# Reshaping a minibinder against Rpo4

The starting design was an 82-residue minibinder whose three-stranded sheet lay against the DNA-directed RNA polymerase subunit Rpo4 from Candidatus Micrarchaeota.

Target: MIDKAVRSNRPATLAEVAEILEKRKEEGELGFEQQTTLAYATKYAKLSKKKAAELMEELQKKDKIKPAVAAKIADILPKNSDQIRLIFANERYSLSSAEIEEVLKIVEKYRK

Starting binder: MIEKIFKELLKEFKKRIKEAGKKVRVFYALLPDGDEYHIIVLIVKLNVSARFLSILEDASEEEVREAISEFLNMIYEDVISQ

This is the structural model for those sequences.
């Protein structure tokens, strides 16, 4: 294993990506790939980094919600149970109707 | 060194995605940051997703190659599962 060289390897929300690149932009001009990535992250991010991080933290209190799925939920902000089921479509397990309703209640706190 | 290795592995990654029948747009940002090197990959398809990698700046070529390979493979598995 090479874990000692790797400081971090994780999912990121679009809001986090945008903030990282905006901070880098304050330190100097962005290259073409950096600016293009910033443009797409900004276009699709629905929450501020702070709110996206708070939503992810709250979602991950549930055992079934791993970091990658939490990031997807924070980026998509699902409106109903069907959208949540779609996010989980390729997971090895599904959420019960009650679990889905809990997720929706959590997401609704961040929609505005 | 890290940029060259990343671009080489990204080319192979894009080929694997195409061979798997997936149509996605791939964007990236390479960000030297003190004693670390940060890599962001953003995937645009029906939904958009991103993953972040930070490696020590002075890691060996072998360590860098293995870290980026694992990072891109995790993205690949996520893309294929959709």
């Amino acid at each position: 294993m090479i874990d000692k060289a790797v400081r971090s390897n994780r999912p990121a929300t679009l809001a986090e990506v945008a903030e990282i690149l905006e901070k880098r932009k304050e330190e100097g001009e962005l290259g073409f790939e950096q600016q293009t990535t910033l443009a797409y992250a900004t276009k699709y991010a629905k929450l501020s980094k702070k709110k996206a991080a708070e939503l992810m933290e709250e979602l991950q209190k549930k055992d079934k919600i791993k970091p990658a799925v939490a990031a997807k939920i924070a980026d998509i902000l699902p409106k109903n149970s069907d959208q949540i089921r779609l996010i989980f479509a390729n997971e090895r397990y599904s959420l019960s109707s009650a679990e889905i309703e809990e997720v929706l209640k959590i997401v609704e706190k961040y929609r505005k | 060194m890290i940029e060259k290795i990343f671009k080489e592995l990204l080319k192979e990654f894009k080929k694997r995605i195409k061979e798997a029948g997936k149509k996605v747009r791939v964007f990236y940002a390479l960000l030297p940051d003190g004693d670390e090197y940060h890599i962001i990959v953003l995937i645009v398809k029906l939904n958009v997703s991103a993953r972040f990698l930070s490696i020590l700046e002075d890691a060996s070529e072998e360590e860098v190659r293995e870290a980026i390979s694992e990072f891109l493979n995790m993205i690949y598995e996520d893309v294929i599962s959709q």

The binder's third strand paired through backbone hydrogen bonds with the target stretch from Ala5 to Ala12. Its first two strands covered a largely nonpolar helical surface including target Leu14, Val17, Ile20, Leu21 and Tyr40, while its second helix reached target Ile2, Lys72 and Asn90.

All structures and binding effects here were computed, not measured, and may be mistaken. Each mutant was made from the best binder so far, called the baseline.

## The second helix and third strand

The first mutation, p.Ser81Ala, changed a helix residue linked to target Asn90 by a backbone hydrogen bond. Predicted binding strength seemed level with the baseline, which stayed. Alanine kept the bond and rested against Asn90, suggesting that the serine hydroxyl was dispensable.

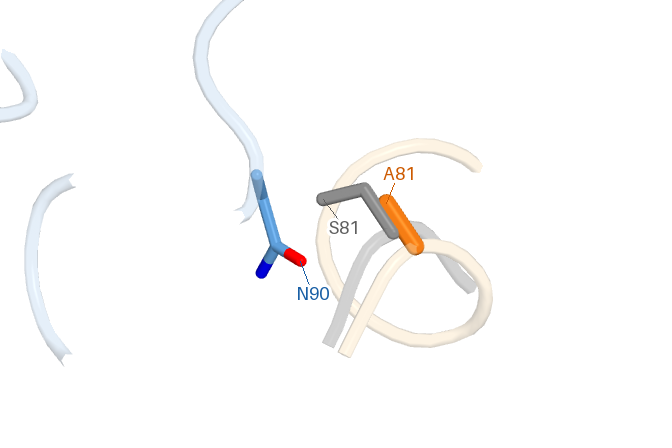
The p.Ser81Ala mutation beside target Asn90, with the old side chain gray, the new one orange and target residues blue. In every panel, a dashed line is a polar contact in that particular model; some don't hold up in repeat predictions, and the text doesn't count them.

Next came p.Ala50Phe, p.Glu66Ile and p.Ser81Glu together. Binder Ala50 had paired with target Ala12, Glu66 had touched target Ile2, and Ser81 had bonded to target Asn90. The computed verdict was a loss. Those contacts survived and Phe50 reached target Val17, but binder Arg25 left target Tyr40. The bulky ring may have shifted the sheet, though no single mutation could be blamed.

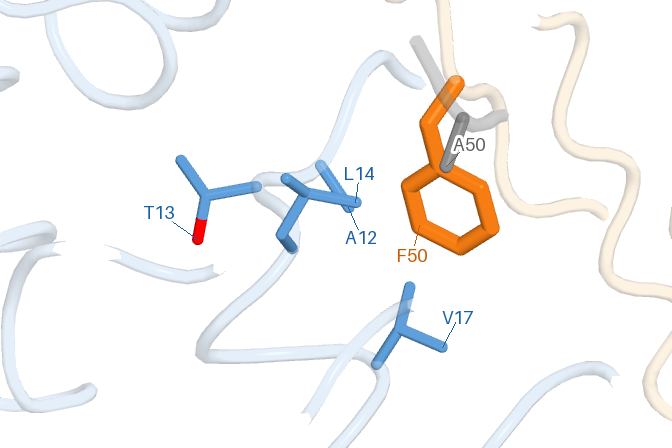
Close-up of p.Ala50Phe with target Ala12, Thr13, Leu14 and Val17.

The mutation p.Arg51Met replaced a third-strand arginine that hydrogen-bonded to target Asn9 and lay against target Arg10 and Pro11. In silico, it raised affinity, and it became the baseline. Methionine gave up the hydrogen bond but kept the packing. It probably suited the site by offering a nonpolar chain without a positive charge beside target Arg10.

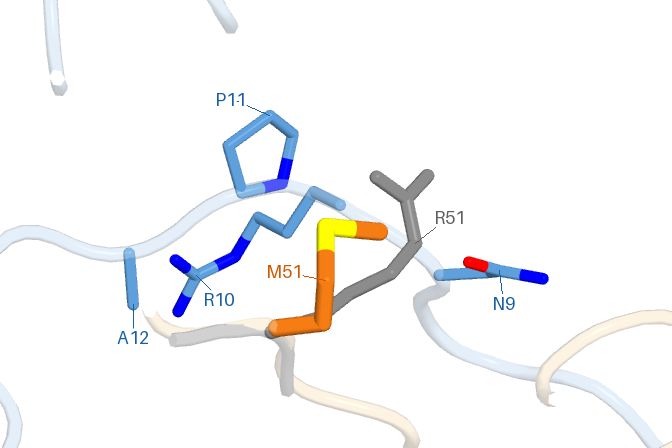
Close-up of p.Arg51Met with target Asn9, Arg10, Pro11 and Ala12.

Another mutant joined p.Ala50Ser with p.Ile55Leu, whose original residues touched target Ala12 and Ala5, respectively. Its modelled interface was much worse than the baseline's. Ser50 kept the backbone pairing, while Leu55 met target Val6 instead of Ala5. A hydroxyl in nonpolar surroundings, or the loss of strand-favoring isoleucine, could have been responsible.

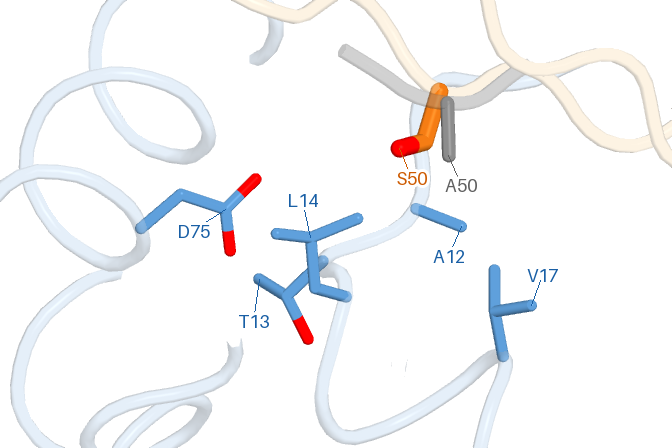
Close-up of p.Ala50Ser with target Ala12, Thr13, Leu14, Val17 and Asp75.

The pair p.Ala50Val and p.Asp78Glu altered the alanine opposite target Ala12 and a helix aspartate that by now only grazed target Lys72. The model suggested enhanced recognition, and both were carried forward. Val50 extended its packing to target Thr13 and Leu14, and Glu78 formed a salt bridge with Lys72. A compact, strand-favoring side chain and a longer acid were both plausible contributors.

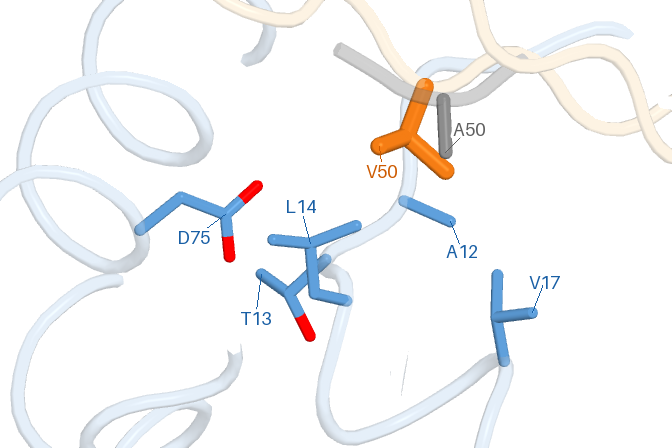
Close-up of p.Ala50Val with target Ala12, Thr13, Leu14, Val17 and Asp75.

## The sheet over the target's helices

The mutations p.Ala29Asp and p.Phe52Asn were made together. Binder Ala29 had nestled against target Leu21, Gln34 and Thr37, while Phe52 had paired with target Arg10 and touched Ser8 and Ile20. Predicted binding fell far below the baseline. The binder could not be placed reliably, so its contacts were unknown. Burying polar groups at these sites would probably have been costly.

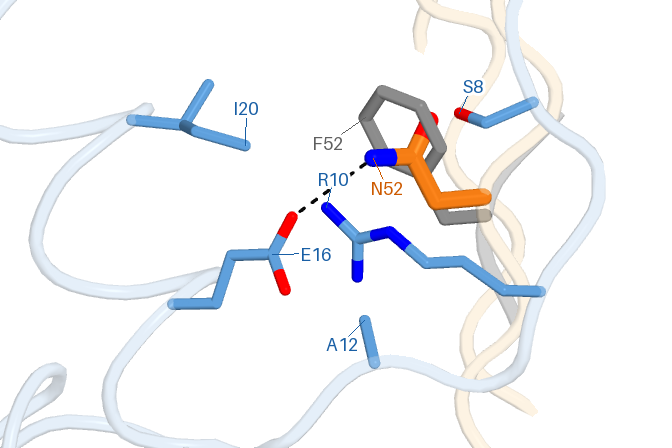
Close-up of p.Phe52Asn with target Ser8, Arg10, Ala12, Glu16 and Ile20.

On the second strand, p.Tyr37Val replaced a residue with no lasting target contact. The computed verdict was neutral, and the baseline stood. Valine made no stable contact either, consistent with a position outside the interface.

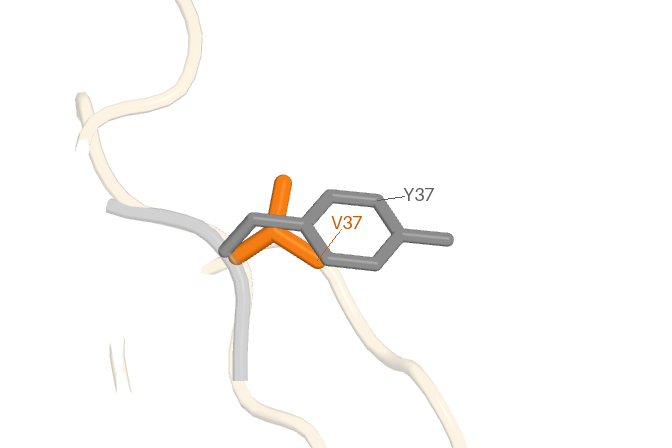
Close-up of p.Tyr37Val, with no target residue near enough to draw.

Then p.Ala29Arg was combined with p.Met74Ala, changing the alanine against target Leu21, Gln34 and Thr37 and a helix methionine that brushed target Asn9. In silico, affinity dropped sharply. Arg29 hydrogen-bonded to target Gln34 but sat near the like charge of target Arg24, and binder Tyr28 lost its hold on target Glu33 and Thr37. Ala74 had no steady partner. Crowding and repulsion at position 29 seemed the likelier cause.

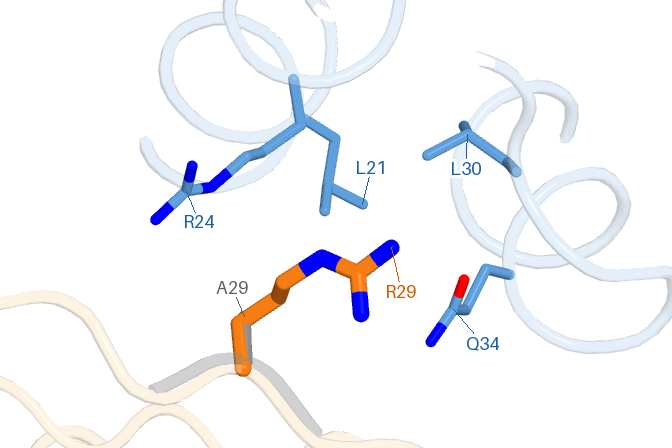
Close-up of p.Ala29Arg with target Leu21, Arg24, Leu30 and Gln34, the old binder overlaid on the new pose.

The next mutant carried p.Ile40Tyr and p.Met74Asn. Binder Ile40 had rested on target Val17 and Ile20, with Met74 just reaching target Asn9. The modelled interface was about as good as the baseline's, and neither mutation was kept. Tyr40 of the binder added target Ala12 and a hydrogen bond to target Glu16, while Asn74 made no lasting contact. Binder Ala29 slipped off target Gln34 and Thr37, perhaps cancelling any benefit.

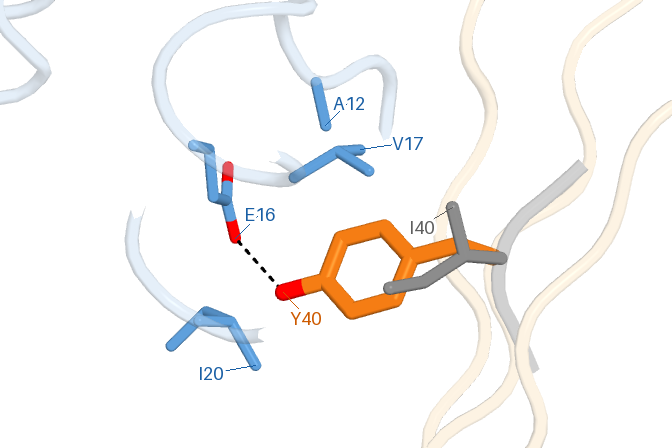
Close-up of p.Ile40Tyr with target Ala12, Glu16, Val17 and Ile20.

## The paired strand and its surroundings

The pair p.Phe52His and p.Leu56Pro changed the ring against target Ser8, Arg10 and Ile20, and a leucine that bonded to the backbone of target Ala5 and touched Arg7. The model suggested hindered recognition. His52 stayed paired with target Arg10 but left Ser8 and Ile20. Pro56, lacking an amide hydrogen, kept its packing but lost the backbone bond. Either loss could have mattered.

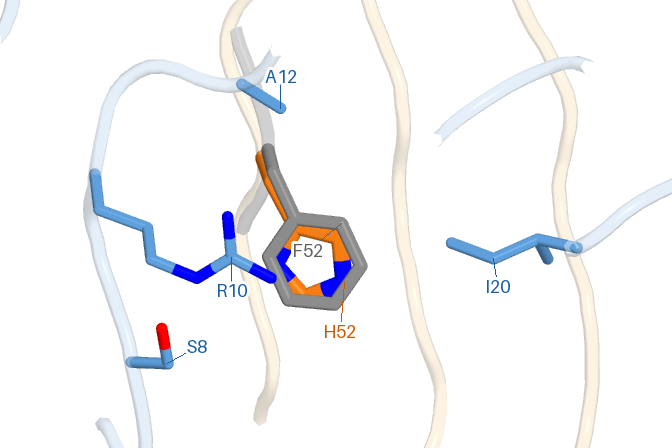
Close-up of p.Phe52His with target Ser8, Arg10, Ala12 and Ile20.

Made alone, p.Leu53Ala shortened a side chain that lay against target Asn9. Predicted binding was weaker than the baseline's. Alanine only skimmed target Ser8 and Asn9, and binder Leu31 lost target Ile20 and Leu21. Leucine's bulk apparently helped seat the sheet.

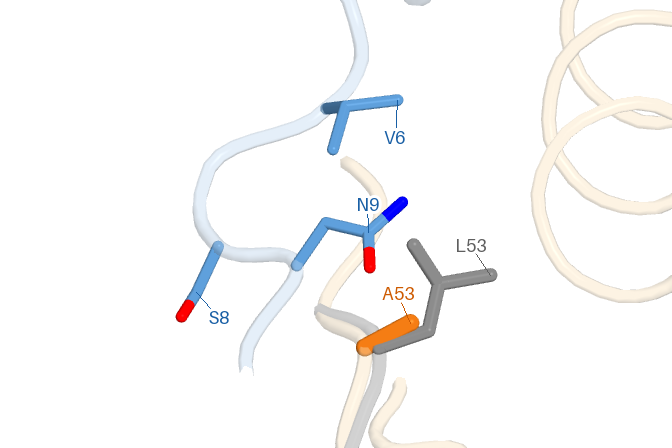
Close-up of p.Leu53Ala with target Val6, Ser8 and Asn9.

The same leucine beside target Asn9 was changed by p.Leu53Tyr, along with p.Leu30Ile at a backbone hydrogen bond to target Gln34. The computed verdict was a loss. Both contacts persisted, while others shuffled, including binder Glu36 no longer packing against target Arg7. The contacts gave no clear explanation.

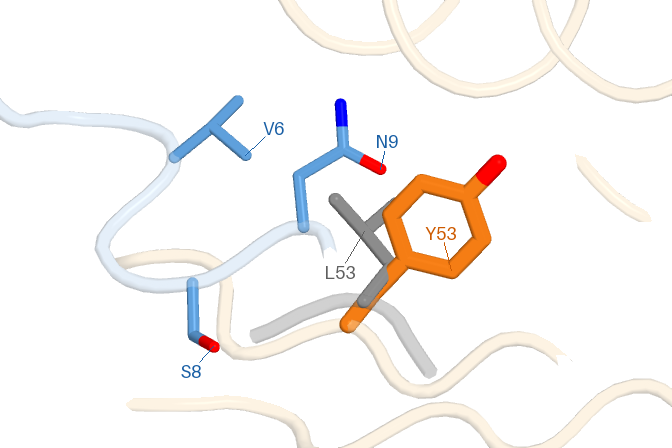
Close-up of p.Leu53Tyr with target Val6, Ser8 and Asn9.

Near the beginning of the third strand, p.Val48Met replaced a valine touching target Leu14. In silico, affinity was essentially unaltered, so the baseline remained. Met48 made a backbone hydrogen bond with target Lys72, and binder Asn47 reached target Leu86 and Ile87. Binder Leu42 left target Val17 and Thr37, suggesting an even trade.

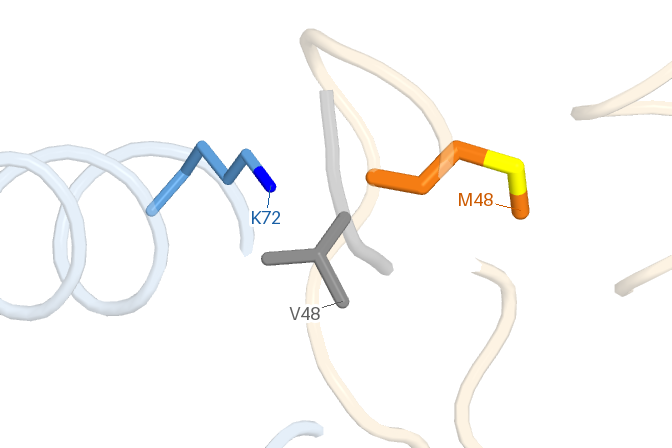
Close-up of p.Val48Met with target Lys72, the old binder overlaid on the new pose.

A triple mutant combined p.Phe52Leu, p.Leu53Pro and p.Gln82Arg. Binder Phe52 had contacted target Ser8, Arg10 and Ile20, Leu53 had touched target Asn9, and Gln82 had grazed target Lys72 and Asn90. The modelled interface was far worse than the baseline's, and no dependable pose emerged. Proline in the middle of the paired strand was the leading suspect, although it was not tested alone.

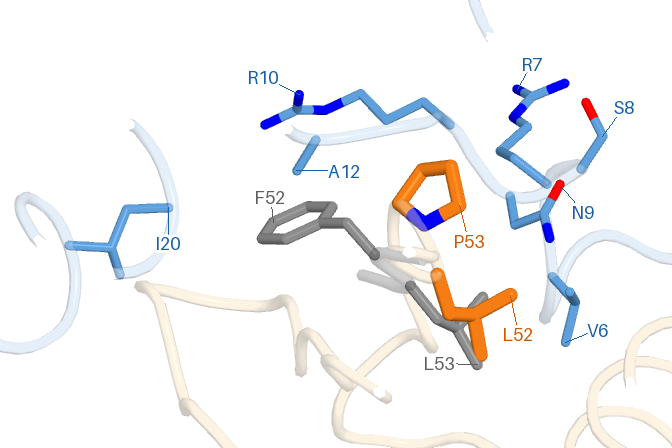
Close-up of p.Phe52Leu and p.Leu53Pro with target Val6 through Arg10, Ala12 and Ile20.

## The outer strands and the loop

The mutations p.Tyr28Asn, p.Leu30Val and p.Lys45Gly arrived together. Binder Tyr28 had touched target Glu33 and bonded through backbone to target Thr37, and Leu30 similarly to target Gln34. Lys45, in a loop, had no regular partner. The model suggested enhanced recognition, making this mutant the baseline. Both backbone bonds held, Asn28 hydrogen-bonded to target Glu33, and binder Leu46 and Asn47 engaged target Leu86 and Ile87. Glycine may have let the loop settle there, but the credit could not be divided.

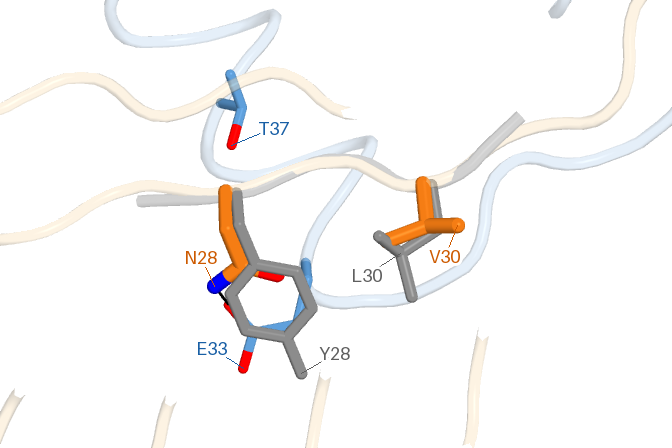
Close-up of p.Tyr28Asn and p.Leu30Val with target Glu33 and Thr37.

The pair p.Phe52Met and p.Glu66Arg replaced the ring against target Ser8, Arg10 and Ile20 and the glutamate against target Ile2. Predicted binding seemed level with the baseline, and neither was adopted. Met52 retained the backbone pairing and the contact with target Ile20, while Arg66 drifted from the target. A flexible nonpolar chain could apparently stand in for the ring.

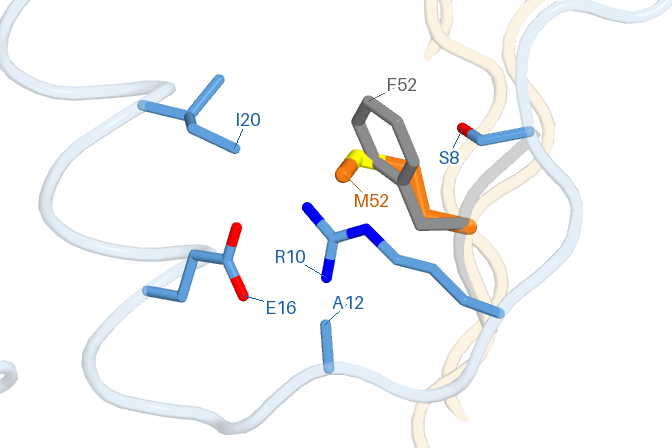
Close-up of p.Phe52Met with target Ser8, Arg10, Ala12, Glu16 and Ile20.

## What Rpo4 wants from a binder

The best design carried p.Tyr28Asn, p.Leu30Val, p.Lys45Gly, p.Ala50Val, p.Arg51Met and p.Asp78Glu. It was predicted to bind far better than the starting design, with a confidently modelled interface.

Final binder: MIEKIFKELLKEFKKRIKEAGKKVRVFNAVLPDGDEYHIIVLIVGLNVSVMFLSILEDASEEEVREAISEFLNMIYEEVISQ

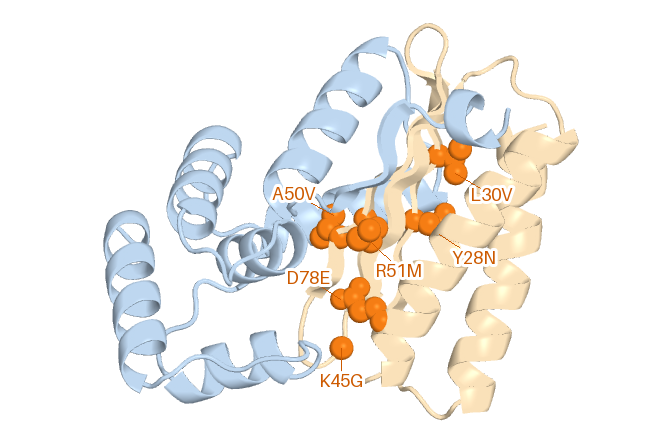
The final complex, with the target pale blue, the binder pale orange and side chains differing from the start as orange spheres.

The predictions favored an unbroken binder strand from positions 50 to 56, paired with the target's Ala5 to Ala12 stretch. Along it they favored valine at 50, uncharged methionine at 51, phenylalanine or methionine at 52 reaching target Ile20, and leucine at 53. Only the preferences at 51 and 53 had support from single mutations.

Over the target's helices, the favored design kept small Ala29 and nonpolar Phe27, Leu31, Ile40 and Leu42. Around the rim, its Asn28 met target Glu33, its Glu36 and Glu78 met target Arg7 and Lys72, and its glycine-containing loop reached target Leu86 and Ile87. Binder positions 37, 48 and 81 tolerated the substitutions tried.

The predictions argued against shrinking binder Leu53 to alanine and, from combined mutations, against charge at 29, polar or bulky residues at 50, polar residues at 52, and proline in the paired strand.